An exposed β-strand is an awkward thing to bind. Water already satisfies its free backbone groups, so a partner has to replace those hydrogen bonds while fitting the mixed polar and greasy side chains nearby. That is the problem posed here by a YtkA-like domain-containing protein from Actinomycetota. All structures and binding effects below are model predictions, and experiments might show otherwise.

Target: MKRLVPLVAAVAALLSAGSAQAVPSGCWATVGLSSLPTGLEAGRPWLVTVRVLQHGRTPLADAKPEIRIRKAAGRVTVFRGRPTAAVGSYSFRVVFPAAGRWTFTVYDGFVPNCAAEHTFKPVMVAPADLAP

Starting minibinder: MSYRVEFLSEEAREFVEEVAEEVGDQLGADSVEEFREWLAELYLAFPEPSPDGLAVSIPRPDDGSNYVVEFEGLRVVEA

Here is the predicted structure of the unmutated complex.
């Protein structure tokens, strides 16, 4: 009669299939910036709000986002966000210490296994010697 | 009461529509209008939104990269 499912091995094969994604589909957040990093001068603060939303929708109230800046292969400088009255929005005061071309990334501060670093376009920072 | 994105140029509108086609499905926005609503909500969450524009990073889960866009020439109004 019908014990013809020696597919017990098939069940084990399904469990051993290495098709699992390295990053779960529910484990990502979008990062929004309230202003573009344009017209920046060395030593002059860039005030920007970062909004962190799971799946672009759910504000992350307990994120600890960071803005990380680097010039060429130099040292990374880290700025930390402060929560605002808008849940999921974090205020930043970013200072580029020298003129030139900088890269910057936003660490979204989602839980440790889900957090990602978001790379934005490089910025051009003007010399400070225009402002005494 | 709802909010919508208003464009200062045809180029700004066309760019938002192009981005909506690229990432709208990932964001659960089933139309350009839903994507515009998503932008409006993002803009309104900022205490002092810049008139120069805003930027967004959207992770691509299948390859670990992120899609980065900068929106200019828009503002959000009460619909």
């Amino acid at each position: 009669m019908k014990r013809l499912v020696p597919l017990v091995a098939a069940v084990a094969a399904l469990l051993s299939a290495g098709s699992a994604q390295a990053v779960p589909s529910g484990c990502w957040a979008t990062v929004g910036l309230s202003s573009l990093p344009t017209g920046l001068e060395a030593g002059r603060p860039w005030l920007v709000t970062v909004r962190v939303l799971q799946h672009g929708r759910t504000p992350l109230a307990d994120a600890k986002p960071e803005i990380r800046i680097r010039k060429a292969a130099g040292r990374v400088t880290v700025f930390r966000g402060r929560p605002t009255a808008a849940v999921g929005s974090y205020s930043f005061r970013v200072v580029f210490p020298a003129a030139g071309r900088w890269t910057f990334t936003v660490y979204d501060g989602f839980v440790p296994n889900c957090a990602a670093e978001h790379t934005f376009k490089p910025v051009m920072v003007a010399p400070a010697d225009l402002a005494p | 009461m709802s909010y919508r994105v208003e464009f200062l140029s045809e180029e700004a509108r066309e760019f938002v529509e192009e981005v909506a086609e690229e990432v709208g499905d990932q964001l659960g926005a089933d139309s350009v209008e839903e994507f515009r609503e998503w932008l409006a909500e993002l803009y309104l969450a900022f205490p002092e939104p810049s008139p120069d524009g805003l930027a967004v990073s959207i992770p691509r889960p299948d390859d670990g990269s992120n899609y980065v866009v900068e929106f200019e020439g828009l503002r959000v109004v009460e619909a």

The binder's second strand pairs with the target's backbone at Val31 and Leu33, with helices, loops and a third strand on either side. Every change is to the binder, and each mutant is compared with the reference, the best design so far.

Leu27Gln alters a first-helix residue whose backbone hydrogen-bonds to target Arg57. The predicted effect on binding is essentially nothing. The pose shifts, and Gln keeps that bond while meeting target Trp28. A backbone bond needs no particular side chain, which may explain the tolerance.

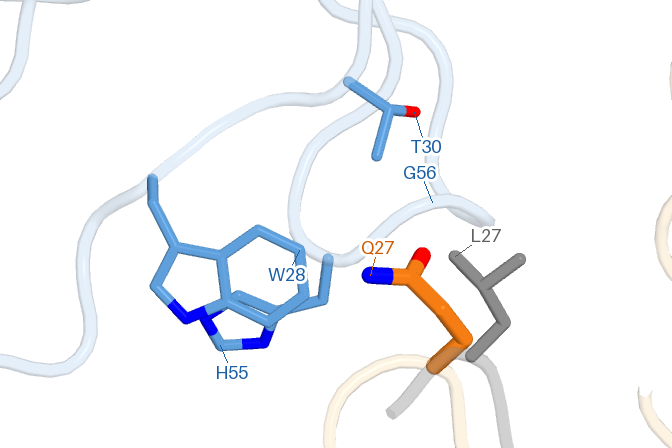
Leu27Gln near target Trp28 and Gly56, with the old side chain gray, the new one orange and target residues blue. Here and below, any dashes link polar atoms that lie close in one sampled model; the description keeps to bonds found in a majority of the models.

Leu27Ile+Phe46Leu adds a loop position, where Phe lies across target Leu33, Ser34, Thr49 and Arg51. This makes for a worse predicted binder. Ile27 keeps the backbone bond, but Leu46 reaches only target Ser34 and Thr49, suggesting that it covers the patch less well than a flat ring.

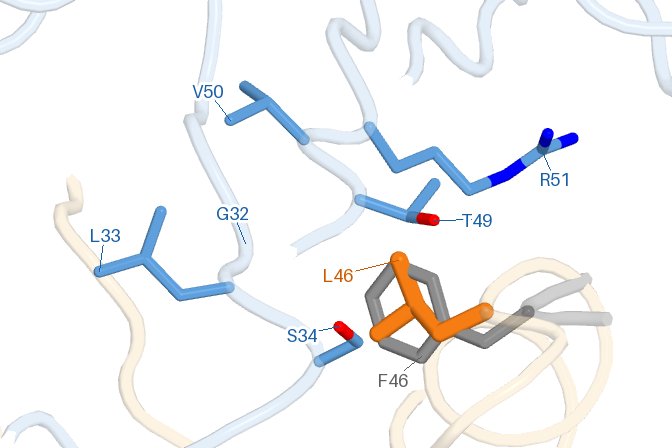
Phe46Leu among target Leu33, Ser34, Thr49 and Arg51.

Val68Trp+Glu70Arg is on the third strand, where Val touches target Phe120 and Glu touches target Leu36 and Lys121. The modelled hold is stronger, and this becomes the reference. In a shifted pose, Trp spans all those residues and Arg keeps only Leu36. The extra coverage might help, but neither change is tested alone.

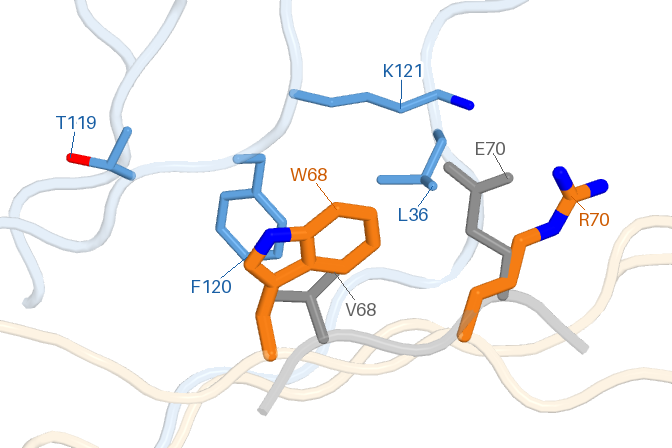
Val68Trp+Glu70Arg beside target Leu36, Phe120 and Lys121.

Leu54Val changes a loop residue that only grazes target Leu33 and Ser34. The interface is predicted to strengthen, so Val is carried forward. It settles against target Ser34, which gains backbone pairing with binder Ser50. Perhaps the shorter, β-branched side chain lets the loop lie closer.

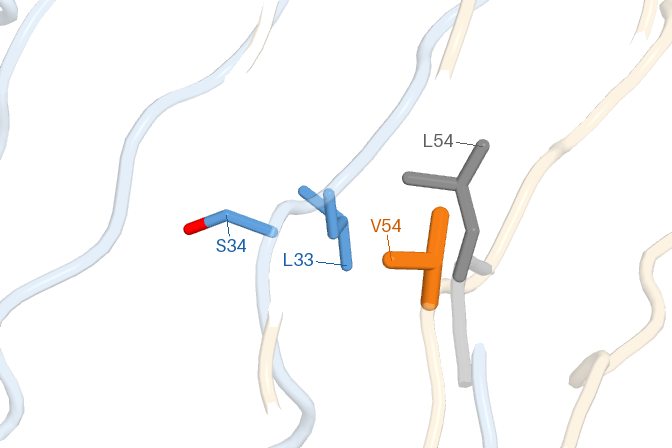
Leu54Val next to target Leu33 and Ser34.

In Gly28Glu+Val54Met+Arg70Tyr, the old residues respectively bond to target Arg57 through the backbone, rest on target Ser34 and touch target Leu36. Predicted binding drops sharply. Tyr gains a hydrogen bond to the backbone of target Lys121, but Glu28 loses its bond and binder Ser50 comes unpaired. Those losses may outweigh the gain.

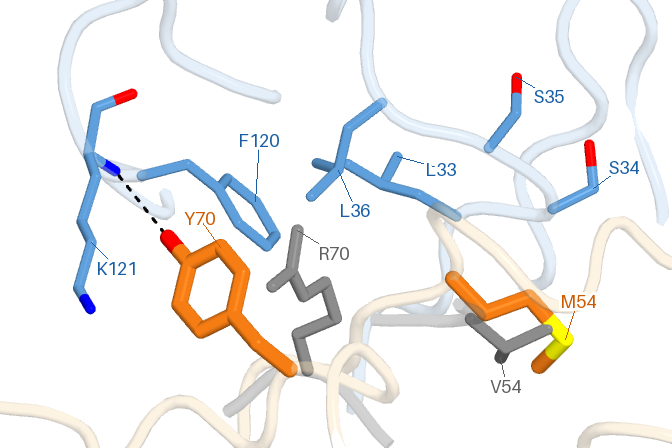
Arg70Tyr and Val54Met near target Ser34, Leu36 and Lys121.

Gly53Lys+Asn66Glu replaces a loop Gly skimming target Ser34 to Leu36, and a third-strand Asn that touches target His118 and bonds to the backbone of target Thr119. The result is a much worse predicted binder. Glu keeps Asn's contacts and Lys pairs with the backbone of target Leu36, so the contacts offer little explanation.

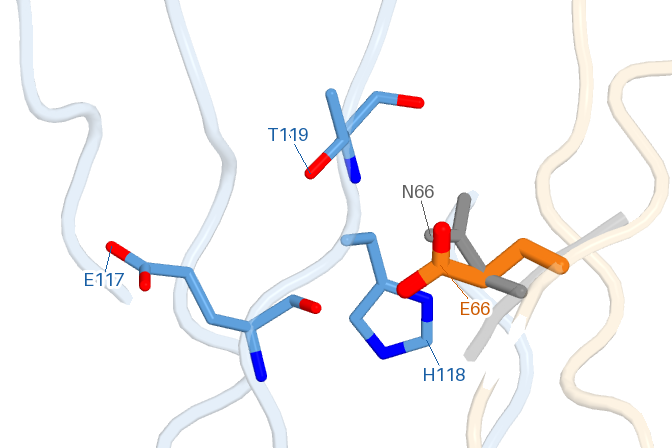
Asn66Glu beside target Glu117, His118 and Thr119.

Glu48Asp+Asn66Glu+Trp68Val involves that same Asn, a loop Glu that scarcely reaches target Ser34, and the Trp against target Phe120 and Lys121. The computed hold is stronger, giving a new reference with all three changes. Asp48 stays marginal, Glu66 keeps the Thr119 bond and Val68 keeps Phe120. Binder Gly53 now pairs with target Leu36, and binder Trp38 settles against target Thr30 and Gly56. Trp68 thus seems dispensable, and Lys53 becomes the likelier culprit in the previous mutant.

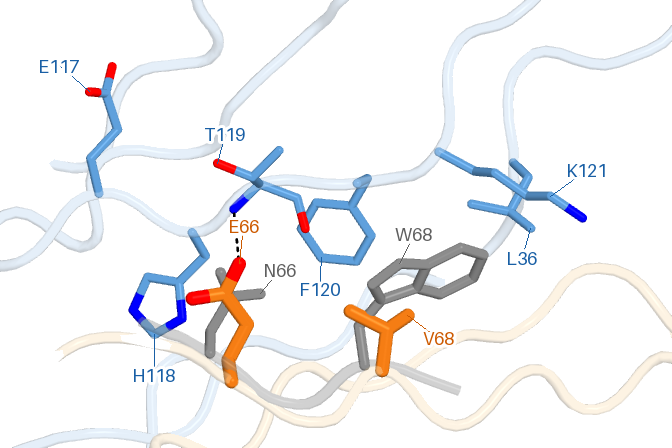
Trp68Val and Asn66Glu near target His118, Thr119 and Phe120.

Phe46Ser+Gly53Trp+Val56Leu alters the ring over target Gly32 to Ser34, Thr49 and Arg51, the Gly paired with target Leu36, and a strand Val against target Gly32. The predicted interface becomes far weaker. No reliable bound arrangement emerges, so losing the ring and crowding the loop are only guesses at the cause.

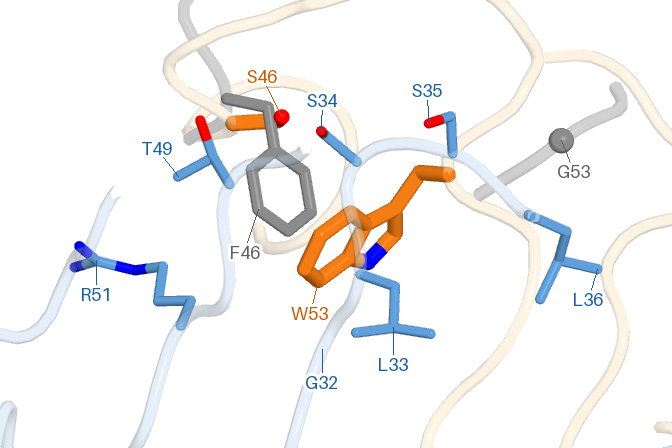
Gly53Trp and Phe46Ser laid onto the reference pose, near target Leu33, Leu36 and Arg51.

Phe46Lys+Pro59Ile changes that ring and the strand Pro nestled among target Trp28, Ala29, Thr30 and His118. Expected binding falls steeply, again without a trustworthy pose. Lys would bring positive charge toward target Arg51, and Ile may fit Pro's niche poorly.

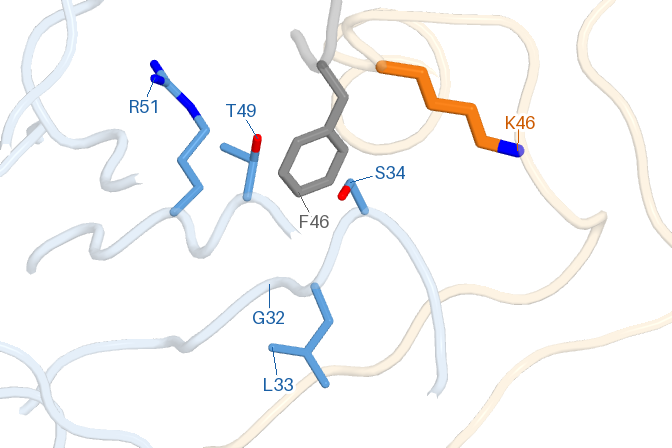
Phe46Lys laid onto the reference pose, near target Thr49 and Arg51.

Ala45Asp changes a second-helix residue touching target Arg51. It makes for a binder predicted to be about the same, so Ala stays. Asp forms a salt bridge with that Arg, but the cost of stripping water from both charges may cancel the benefit.

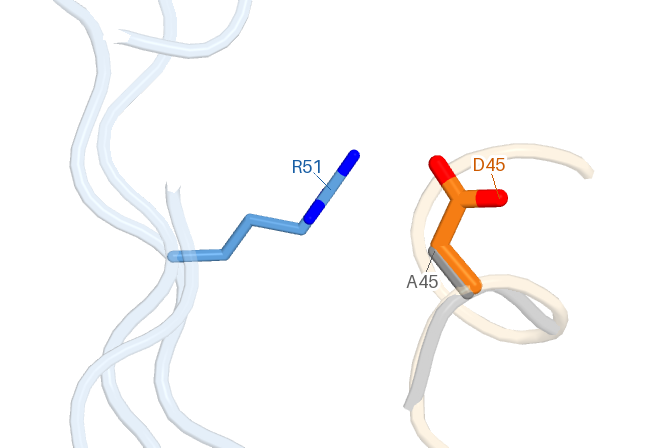
Ala45Asp beside target Arg51.

In Ser50Glu+Val56Ala+Ser57Thr, Ser50 pairs with target Ser34, Val56 covers target Gly32, and strand residue Ser57 bonds to target Val31 and His118. The modelled hold is weaker. Those bonds survive, but Ala touches target Thr30 instead of Gly32, and binder Gly53 and Val54 lose their contacts. A looser fit along the strand and loop could be responsible.

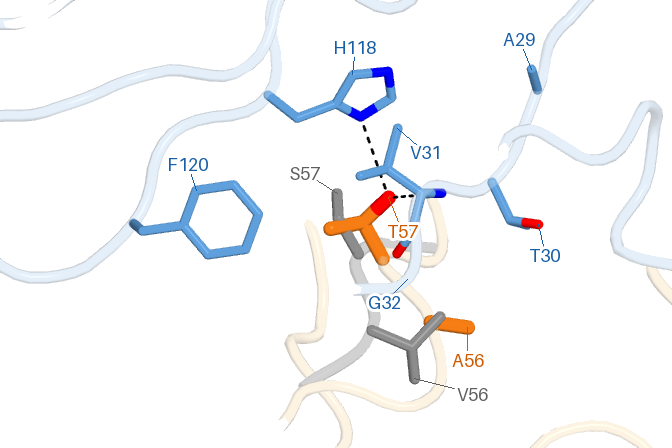
Ser57Thr and Val56Ala near target Thr30, Val31, Gly32 and His118.

Gly53Tyr+Arg70Lys changes two neighbors of target Leu36, with the Arg also close to the like charge of target Lys121. The interface is computed to be much weaker. Tyr contacts target Ser35 and Leu36, but Lys hardly reaches Leu36, and the backbone pairing at binder positions 50 and 53 goes. Gly may allow a loop shape that larger residues resist.

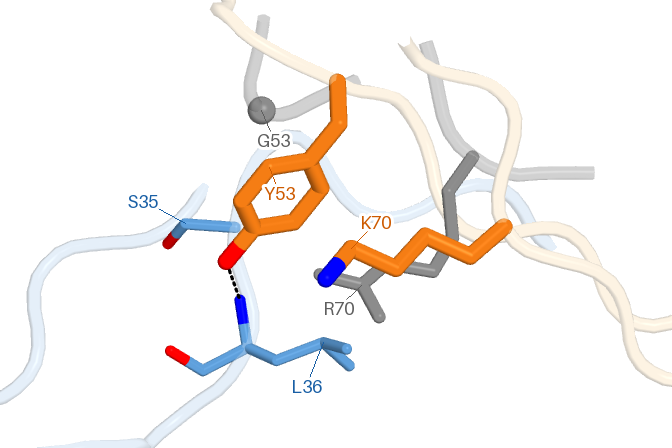
Gly53Tyr+Arg70Lys near target Ser35 and Leu36, with the old binder laid onto the new pose.

Phe46Gly+Val56Phe+Ser57Val replaces the ring and Val that flank target Gly32, plus the Ser bonded to target His118. Predicted binding is greatly reduced, and no dependable pose is found. Plausibly the ring is missed, Phe56 crowds the strand, or Val57 suffers for lacking a hydroxyl.

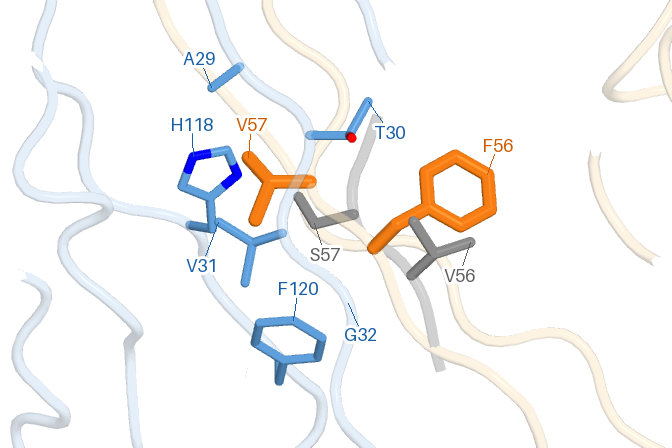
Ser57Val and Val56Phe laid onto the reference pose, near target Val31, Gly32 and His118.

In Leu27Asp+Ile58Met+Glu66Arg, Leu now touches target Trp28, the strand Ile touches target Thr30, and Glu bonds to target Thr119. This gives a far worse predicted binder. Asp still meets Trp28, but Met all but leaves Thr30 and Arg loses the Thr119 bond. Either loss could matter.

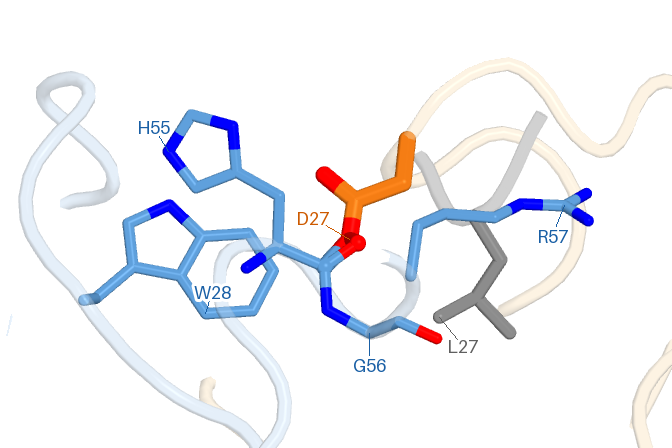
Leu27Asp near target Trp28, His55 and Arg57, with the old binder laid onto the new pose.

Gln26Tyr+Pro49Tyr replaces a helix Gln against target Trp28 and a loop Pro at the fringe of target Ser34. The expected hold is much weaker. Neither Tyr makes appreciable contact, and losing Pro may relax the loop, though the contacts hardly explain so large a drop.

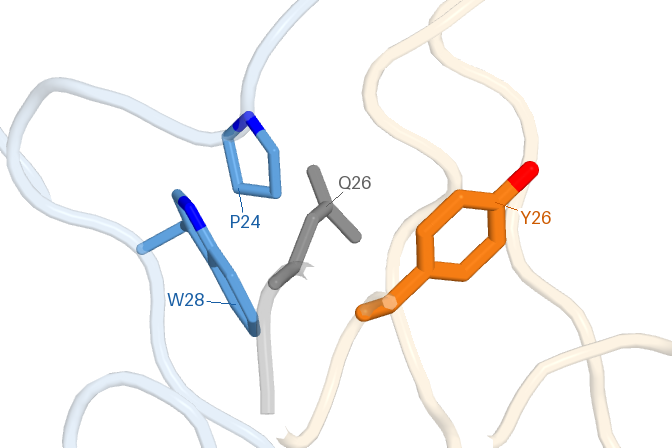
Gln26Tyr near target Pro24 and Trp28.

Phe46His+Ser57Asn+Pro61Ala changes the ring reaching target Thr49 and Arg51, the Ser bonded to target Val31 and His118, and a loop Pro with no lasting contact. The modelled interface weakens greatly. Asn keeps Ser's bonds, but the pose shifts, His touches only target Ser34, and binder Ser50 and Gly53 come unpaired. A smaller, polar ring seems a poor substitute for Phe.

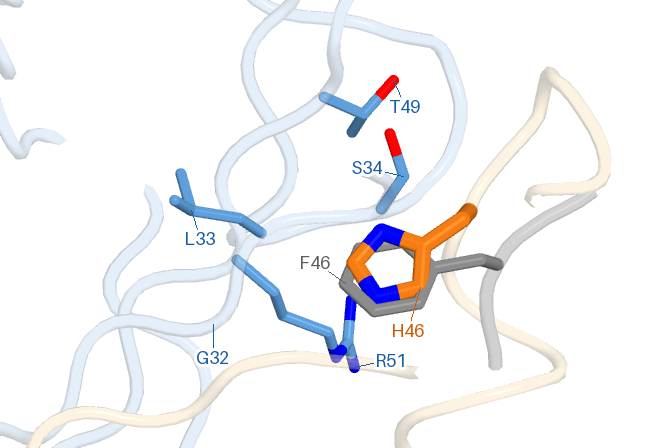
Phe46His among target Leu33, Ser34, Thr49 and Arg51.

Gln26Glu+Gly53Glu+Val54Arg alters residues that meet target Trp28, Leu36 and Ser34, respectively. Predicted binding falls a long way. Those contacts persist and Arg adds a bond to the Ser34 backbone, but binder Ser50 lets go of the target. Long side chains may again be distorting this loop.

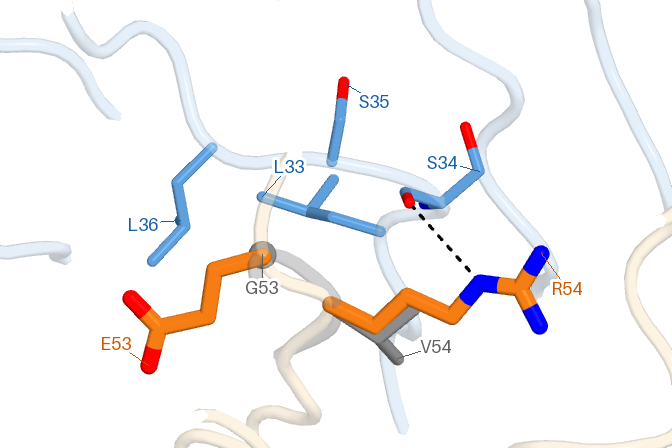
Gly53Glu and Val54Arg along target Leu33 to Leu36.

The best design therefore carries Glu48Asp+Leu54Val+Asn66Glu+Glu70Arg. It is predicted to bind far better than the start, with a confidently modelled interface.

Final sequence: MSYRVEFLSEEAREFVEEVAEEVGDQLGADSVEEFREWLAELYLAFPDPSPDGVAVSIPRPDDGSEYVVRFEGLRVVEA

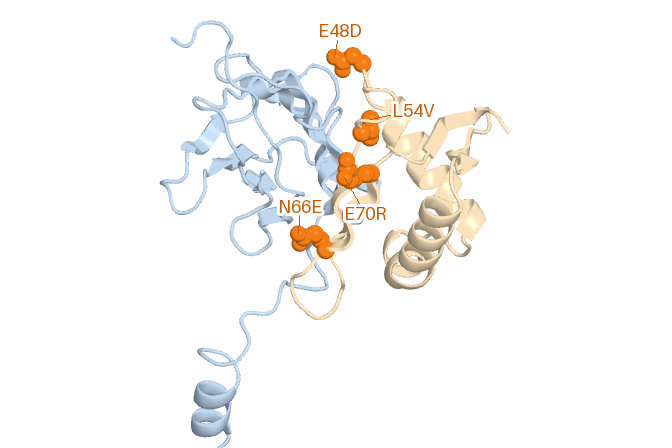
The final complex, with the target pale blue, the binder pale orange and side chains that differ from the start as orange spheres.

For this target, the predictions favor extended backbone pairing: binder Ser57 with target Val31, Ala55 with Leu33, Ser50 with Ser34 and Gly53 with Leu36. They favor a compact loop with Val at binder position 54 and Gly at 53, and a broad hydrophobic ring at 46. Every mutant replacing Phe46 or Gly53 fares worse, although always alongside other changes.

Around that core, the favored binder has Val56 against target Gly32, Ser57's hydroxyl toward target His118, and Trp38, Ile58 and Pro59 around target Thr30. It also has a hydrogen-bond acceptor at 66 for target Thr119, while Val at 68 suffices for target Phe120. The predictions argue against bulk in the loop at 53 and 54, and against giving up backbone pairing for new side-chain contacts. Even an added salt bridge to target Arg51 brings no clear predicted gain.